Target, a DNA-binding MarR family transcriptional regulator from Actinomycetospora: MTGDDDRKAGSGETDGAGRGRGRPTTPDRLRGAPGFLARRLYQAYAAAWLRHVDTTLTGPQFAVLTAVREYPEVDQGSLAASVALDRSTMADVCKRLEDRALIRRDTAPSDGRRKLLSMTDQGSALLDDVTAKVARLNADLMGVPDGAADSDGELAGLLGELDRLCSRWEKVAEG

Starting binder: SEKERERRFEILFDEHLEFRQVMRRAAKRGNPRAIELLKILDEIYEIYKSGDIDAFIDSMEKYKDEFFDFMFGPL

All structures and outcomes described here are computed predictions, and none has been confirmed by experiment.

## Trial 1: L12G/D14S/R29K

With L12G/D14S/R29K, the modelled interface improves over the starting design, and this variant becomes the reference. In the binder's first helix, D14 lay against the target's T58 and P60, whereas the smaller, neutral S14 hydrogen-bonds to T58. G12 makes no consistent contact and K29 only grazes target A173, so serine is the likeliest contributor, though it is not tested alone.

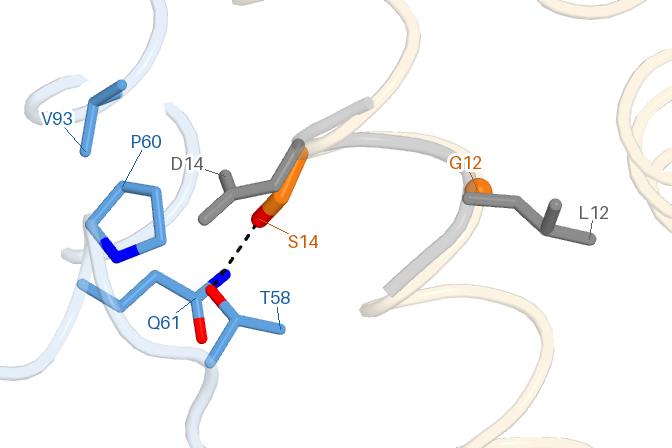
D14S and L12G near target T58, P60, Q61 and V93, with old side chains in gray, new ones in orange and target residues in blue. Only one of the repeated predictions is pictured each time, with dashes for its possible hydrogen bonds; only those that persist from model to model count as bonds in the text.

## Trial 2: L17V/Q21E

L17V/Q21E is predicted to bind far more weakly and is dropped. In the reference, L17 rests on target D92 and V93, while Q21 hydrogen-bonds to target T89 and the backbone of A84 and D86. The variant has no reliable docking position. Valine shortens the reach, and glutamate would replace a hydrogen-bond donor with a negative charge beside D86; either could be responsible.

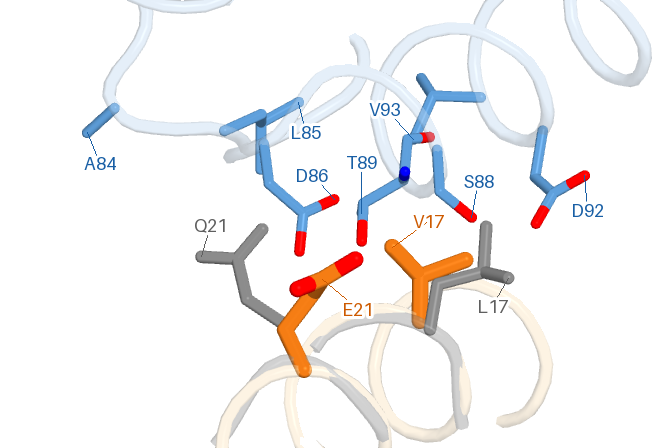
Q21E and L17V laid onto the earlier design's pose, with target A84, L85, D86, T89, D92 and V93.

## Trial 3: R24L

The predicted effect of R24L is negative, so R24 stays. This first-helix arginine hydrogen-bonds to target S88, which leucine cannot do. New contacts elsewhere, from binder F68 to target Q43 and binder L75 to target L30, do not make up the difference.

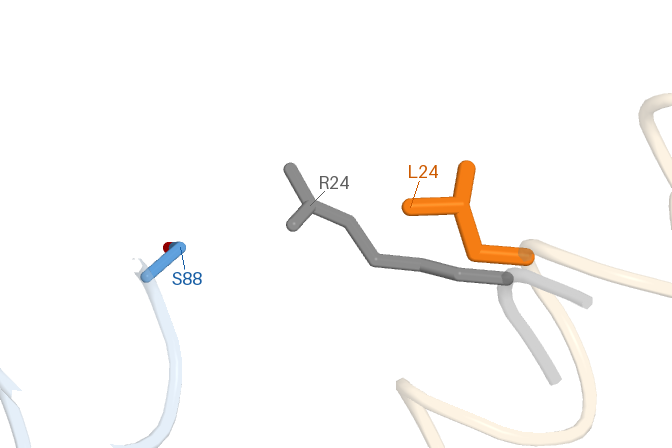
R24L beside target S88.

## Trial 4: R24M

With R24M the modelled interface also deteriorates, and the reference is unchanged. Methionine is long and flexible, yet it too loses the bond to target S88 and finds no lasting partner. That suggests arginine's charged, hydrogen-bonding tip matters more than length alone.

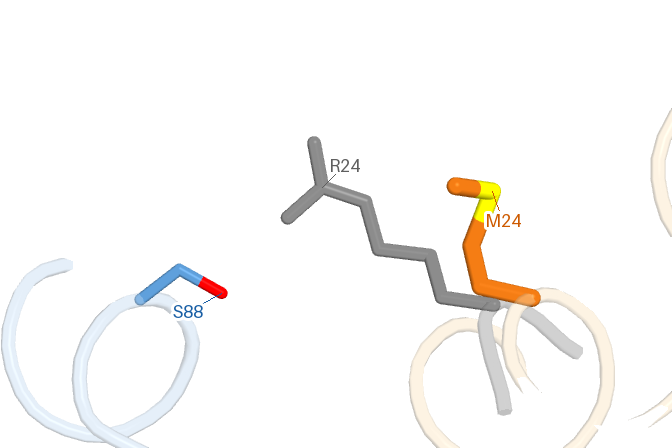
R24M beside target S88.

## Trial 5: F13Y/F72L

F13Y/F72L is expected to be a weaker binder and is set aside. Y13 still lies against target R96, and L72, in the binder's third helix, still meets target R39, so the contacts do not explain the loss. Leucine does give up an aromatic face, a good partner for arginine, but the added hydroxyl at 13 could also be at fault.

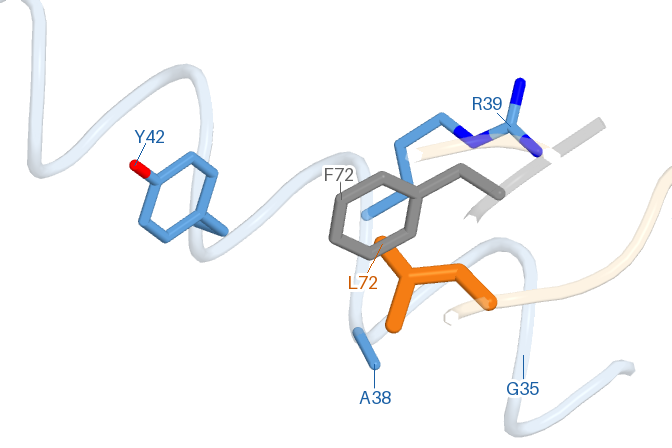
F72L with target G35, A38, R39 and Y42.

## Trial 6: F72D

F72D alone has a strongly negative predicted effect and is rejected. The ring that lay against target R39 is gone, and the binder no longer docks convincingly. Aspartate might seem a natural match for arginine, but this site apparently needs a broad nonpolar surface more than an opposite charge.

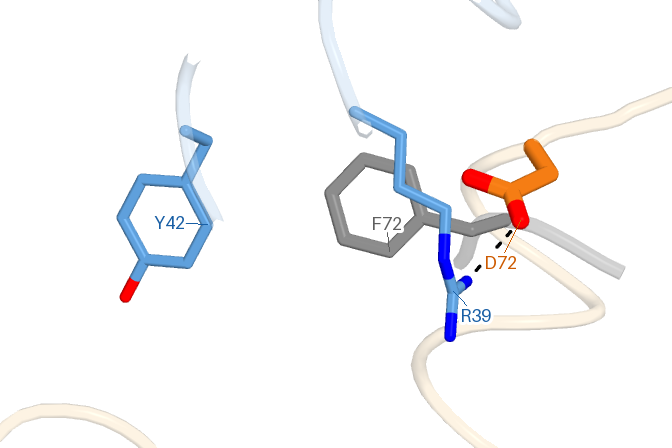
F72D with target R39 and Y42.

## Trial 7: S14A/M71E

The modelled interface deteriorates sharply with S14A/M71E, which is discarded. No dependable pose emerges. Alanine lacks the hydroxyl that bonded to target T58. M71 had no regular target contact, but a charge there could disturb the binder's own third helix, so the loss cannot be assigned to serine alone.

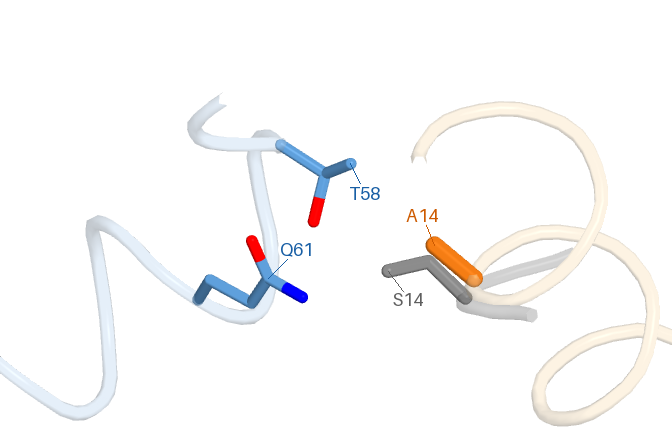
S14A with target T58 and Q61.

## Trial 8: F9Q/L17V

F9Q/L17V leaves the modelled interface essentially unchanged and is not adopted. Position 9 only brushes target R96 with either side chain. V17 shifts from target D92 and V93 to T89, while binder F13 picks up D92. Since valine is tolerated here, Q21E becomes the stronger suspect in trial 2.

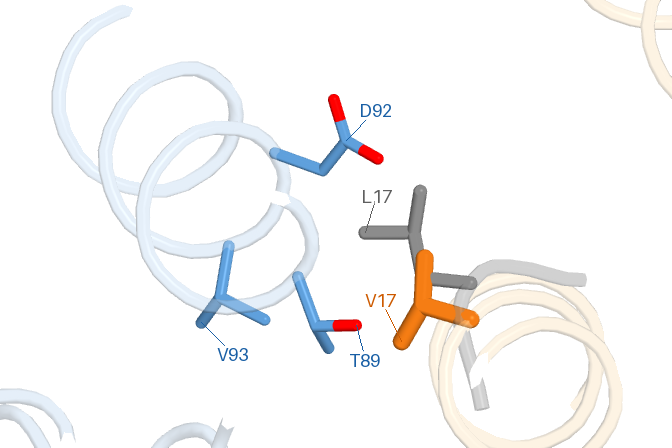
L17V with target T89, D92 and V93.

## Trial 9: I11H

I11H is predicted to bind more tightly and becomes the new reference. Isoleucine, on the first helix, scarcely reached target L50 and T58. Histidine sits against both and hydrogen-bonds to the backbone of target T55. A flat ring with polar nitrogens seems well suited to this boundary between a hydrophobic side chain and a polar loop.

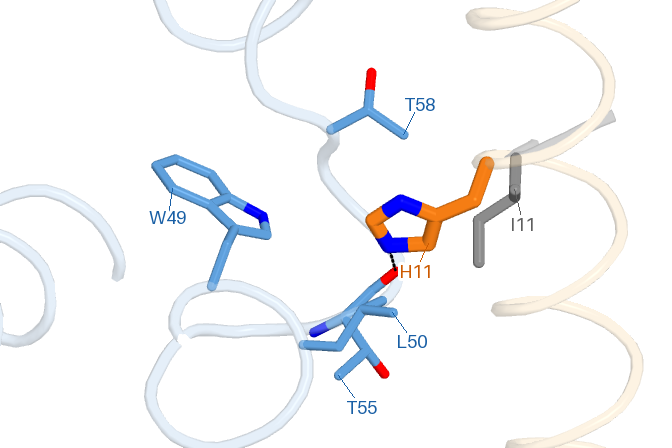
I11H with target W49, L50, T55 and T58.

## Trial 10: G73Y

The predicted effect of G73Y is neutral, and glycine is retained. In the binder's terminal loop, tyrosine only skims target R39, just as glycine did. Elsewhere, binder R24 gains a hydrogen bond to target S88 and binder L75 loses target F36. The added bulk finds little to engage.

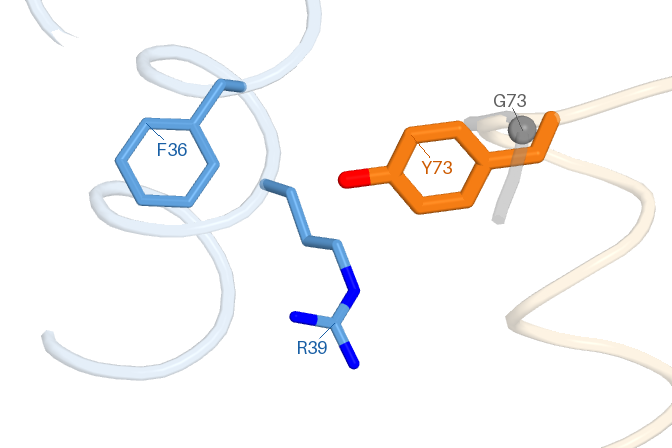
G73Y near target F36 and R39.

## Trial 11: E6Q/E10G/K29M

E6Q/E10G/K29M is expected to be a much weaker binder and goes no further. The complex cannot be modelled with confidence. E10 formed salt bridges with target R96 and R100, hydrogen-bonded to Q61 and touched T56, and glycine removes that whole side chain while loosening the helix. This is the most plausible cause, since E6 only leaned on target T56 and K29 hardly met A173, but the mutations are not separated.

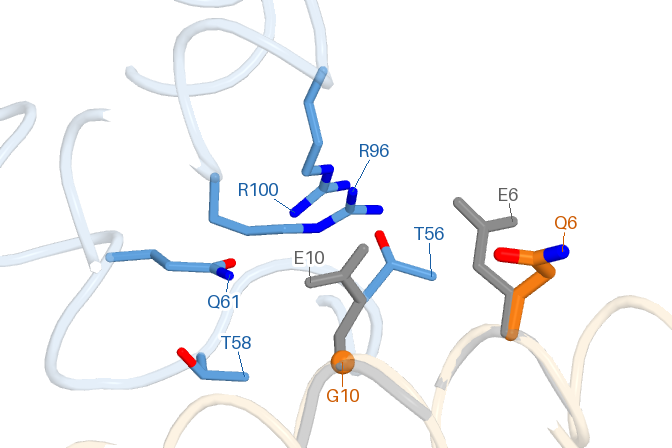
E10G and E6Q laid onto the earlier design's pose, with target T56, T58, Q61, R96 and R100.

## Trial 12: R7K/F68W

R7K/F68W is predicted to bind about as well as the reference, which stands. R7 touched target T55; K7 adds T56 and a salt bridge to D54. On the third helix, W68 extends from target Y42 to Q43. Either these extra contacts are worth little, or one mutation offsets the other.

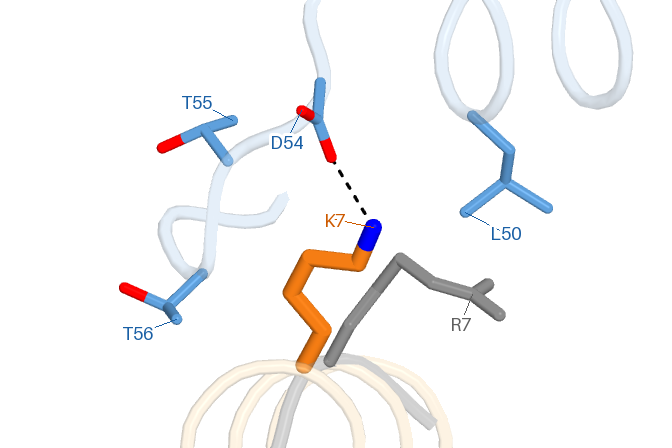
R7K with target L50, D54, T55 and T56.

## Trial 13: Q21E/L75I

For Q21E/L75I the predicted effect is strongly negative, and neither mutation is kept. Q21 was bonded to target T89 and the D86 backbone, and the terminal L75 lay on target F36 and R39. As in trial 2, a variant carrying E21 has no credible pose. The repetition points to glutamate being unwelcome near D86, although I75 may contribute.

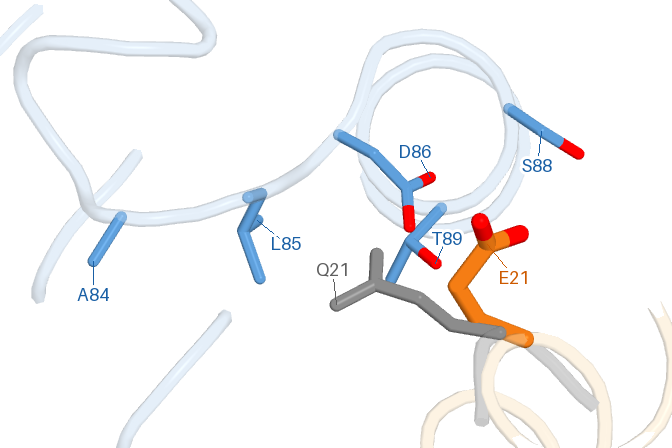
Q21E with target A84, L85, D86, S88 and T89.

## Trial 14: S14D/F72G/L75I

With S14D/F72G/L75I the modelled interface deteriorates greatly, so the reference holds. D14 preserves serine's contacts with target T58 and P60. The obvious damage is at the other end of the binder, where G72 abandons target A38 and R39, and I75 keeps F36 but loses R39. Binder H11, E18 and Q21 also lose packing. The result fits a need for the ring at 72, without isolating it.

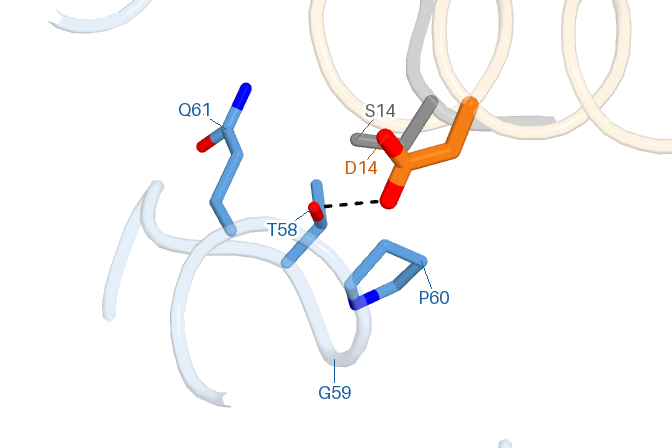
S14D with target T58, G59, P60 and Q61.

## Trial 15: E18L/A26G

The predicted effect of E18L/A26G is positive, and both first-helix mutations enter the reference. Position 18 lies against target P60 before and after, but leucine offers the proline ring a hydrocarbon surface in place of a charged group. That better match probably explains the gain, though G26, which stays clear of the target, could act indirectly.

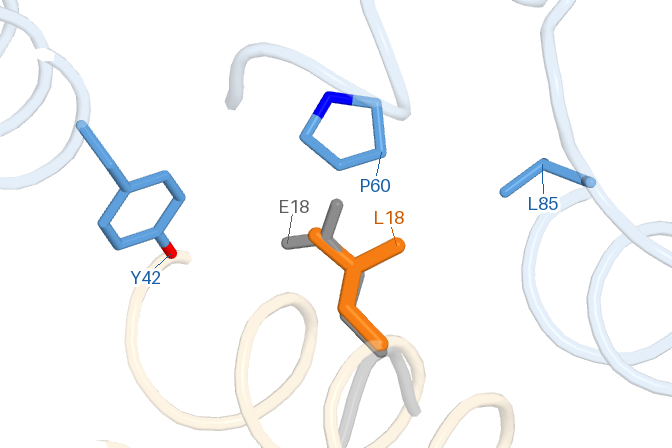
E18L with target Y42, P60 and L85.

## Trial 16: R7K/N31D

R7K/N31D is expected to be a stronger binder and takes over as the reference. K7 keeps the salt bridge to target D54 that R7 makes in the preceding model, and adds a hydrogen bond to the L50 backbone. Binder K3 now also engages D54, while H11 lets go of target T55 and T58. D31, in a binder loop, has no stable target contact. Because R7K brought no net gain alongside F68W, lysine cannot take sole credit.

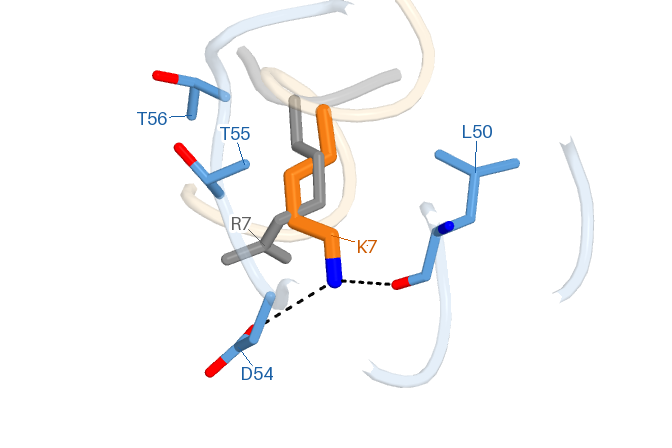
R7K with target L50, D54, T55 and T56.

## Trial 17: E4R/L17S/R24T

E4R/L17S/R24T is predicted to bind much more weakly and is not carried forward. R4 removes a like-charge encounter with target D54 but gains no partner, and binder K7 loses its salt bridge there. S17 hydrogen-bonds to target D92 but gives up V93. T24 loses arginine's salt bridge to target D86 and hydrogen bond to T89. Given the earlier R24 results, that loss probably matters, perhaps along with the missing hydrophobic contact at 17.

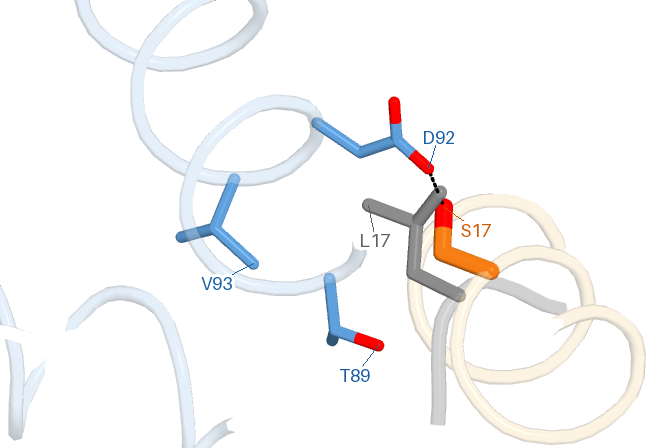
L17S with target T89, D92 and V93.

## Trial 18: D65G/F72W

The modelled interface deteriorates with D65G/F72W, leaving the reference in place. W72 keeps target A38 and R39 and reaches Y42, but G65 forfeits a salt bridge to R39 and may destabilize the third helix. Binder K3 and K7 also lose backbone hydrogen bonds to the target. Tryptophan's own effect remains unresolved.

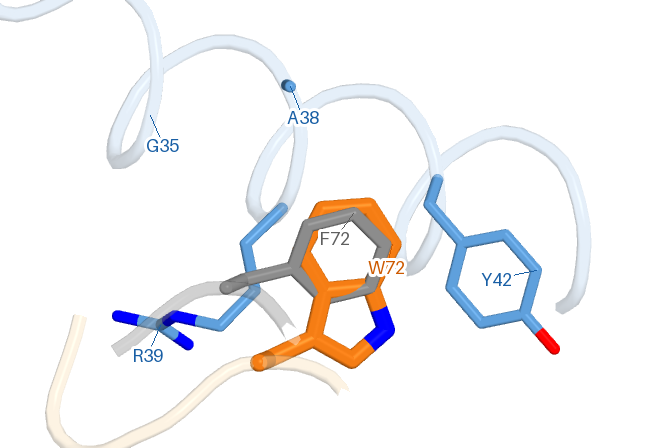
F72W with target G35, A38, R39 and Y42.

## The resulting design

The best design is the one from trial 16. It carries R7K/I11H/L12G/D14S/E18L/A26G/R29K/N31D, has a confidently modelled interface and is predicted to bind far more tightly than the start.

Final binder: SEKEREKRFEHGFSEHLLFRQVMRRGAKKGDPRAIELLKILDEIYEIYKSGDIDAFIDSMEKYKDEFFDFMFGPL

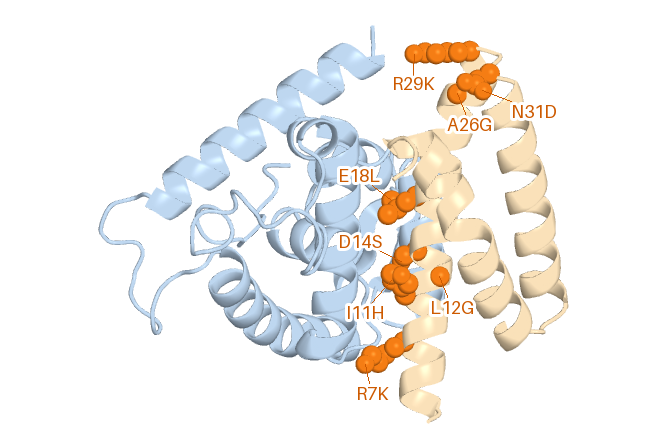
The final complex, with the target in pale blue, the binder in pale orange and side chains that differ from the start as orange spheres.

## What this target wants

Along the binder's first helix, the predictions favor matched charges: K3 and K7 facing target D54, E10 facing R96 and R100, and R24 near D86, S88 and T89. Between these, they favor histidine at 11 against target L50, serine at 14 bonding to T58, and a neutral glutamine at 21 bonding to T89 and the D86 backbone. Nonpolar side chains suit the remaining positions, with F13 on target R96, leucine at 17 on D92 and V93 (valine appears tolerable), and leucine at 18 on P60.

On the third helix and tail, the favored arrangement surrounds target R39 with acidic D65 and D69, aromatic F68 and F72, and L75, which also covers target F36.

The clearest things to avoid, each tested alone, are aspartate at 72 and leucine or methionine at 24. Evidence from combined mutations also argues against glutamate at 21, glycine at 10, 65 or 72, and isoleucine at 75.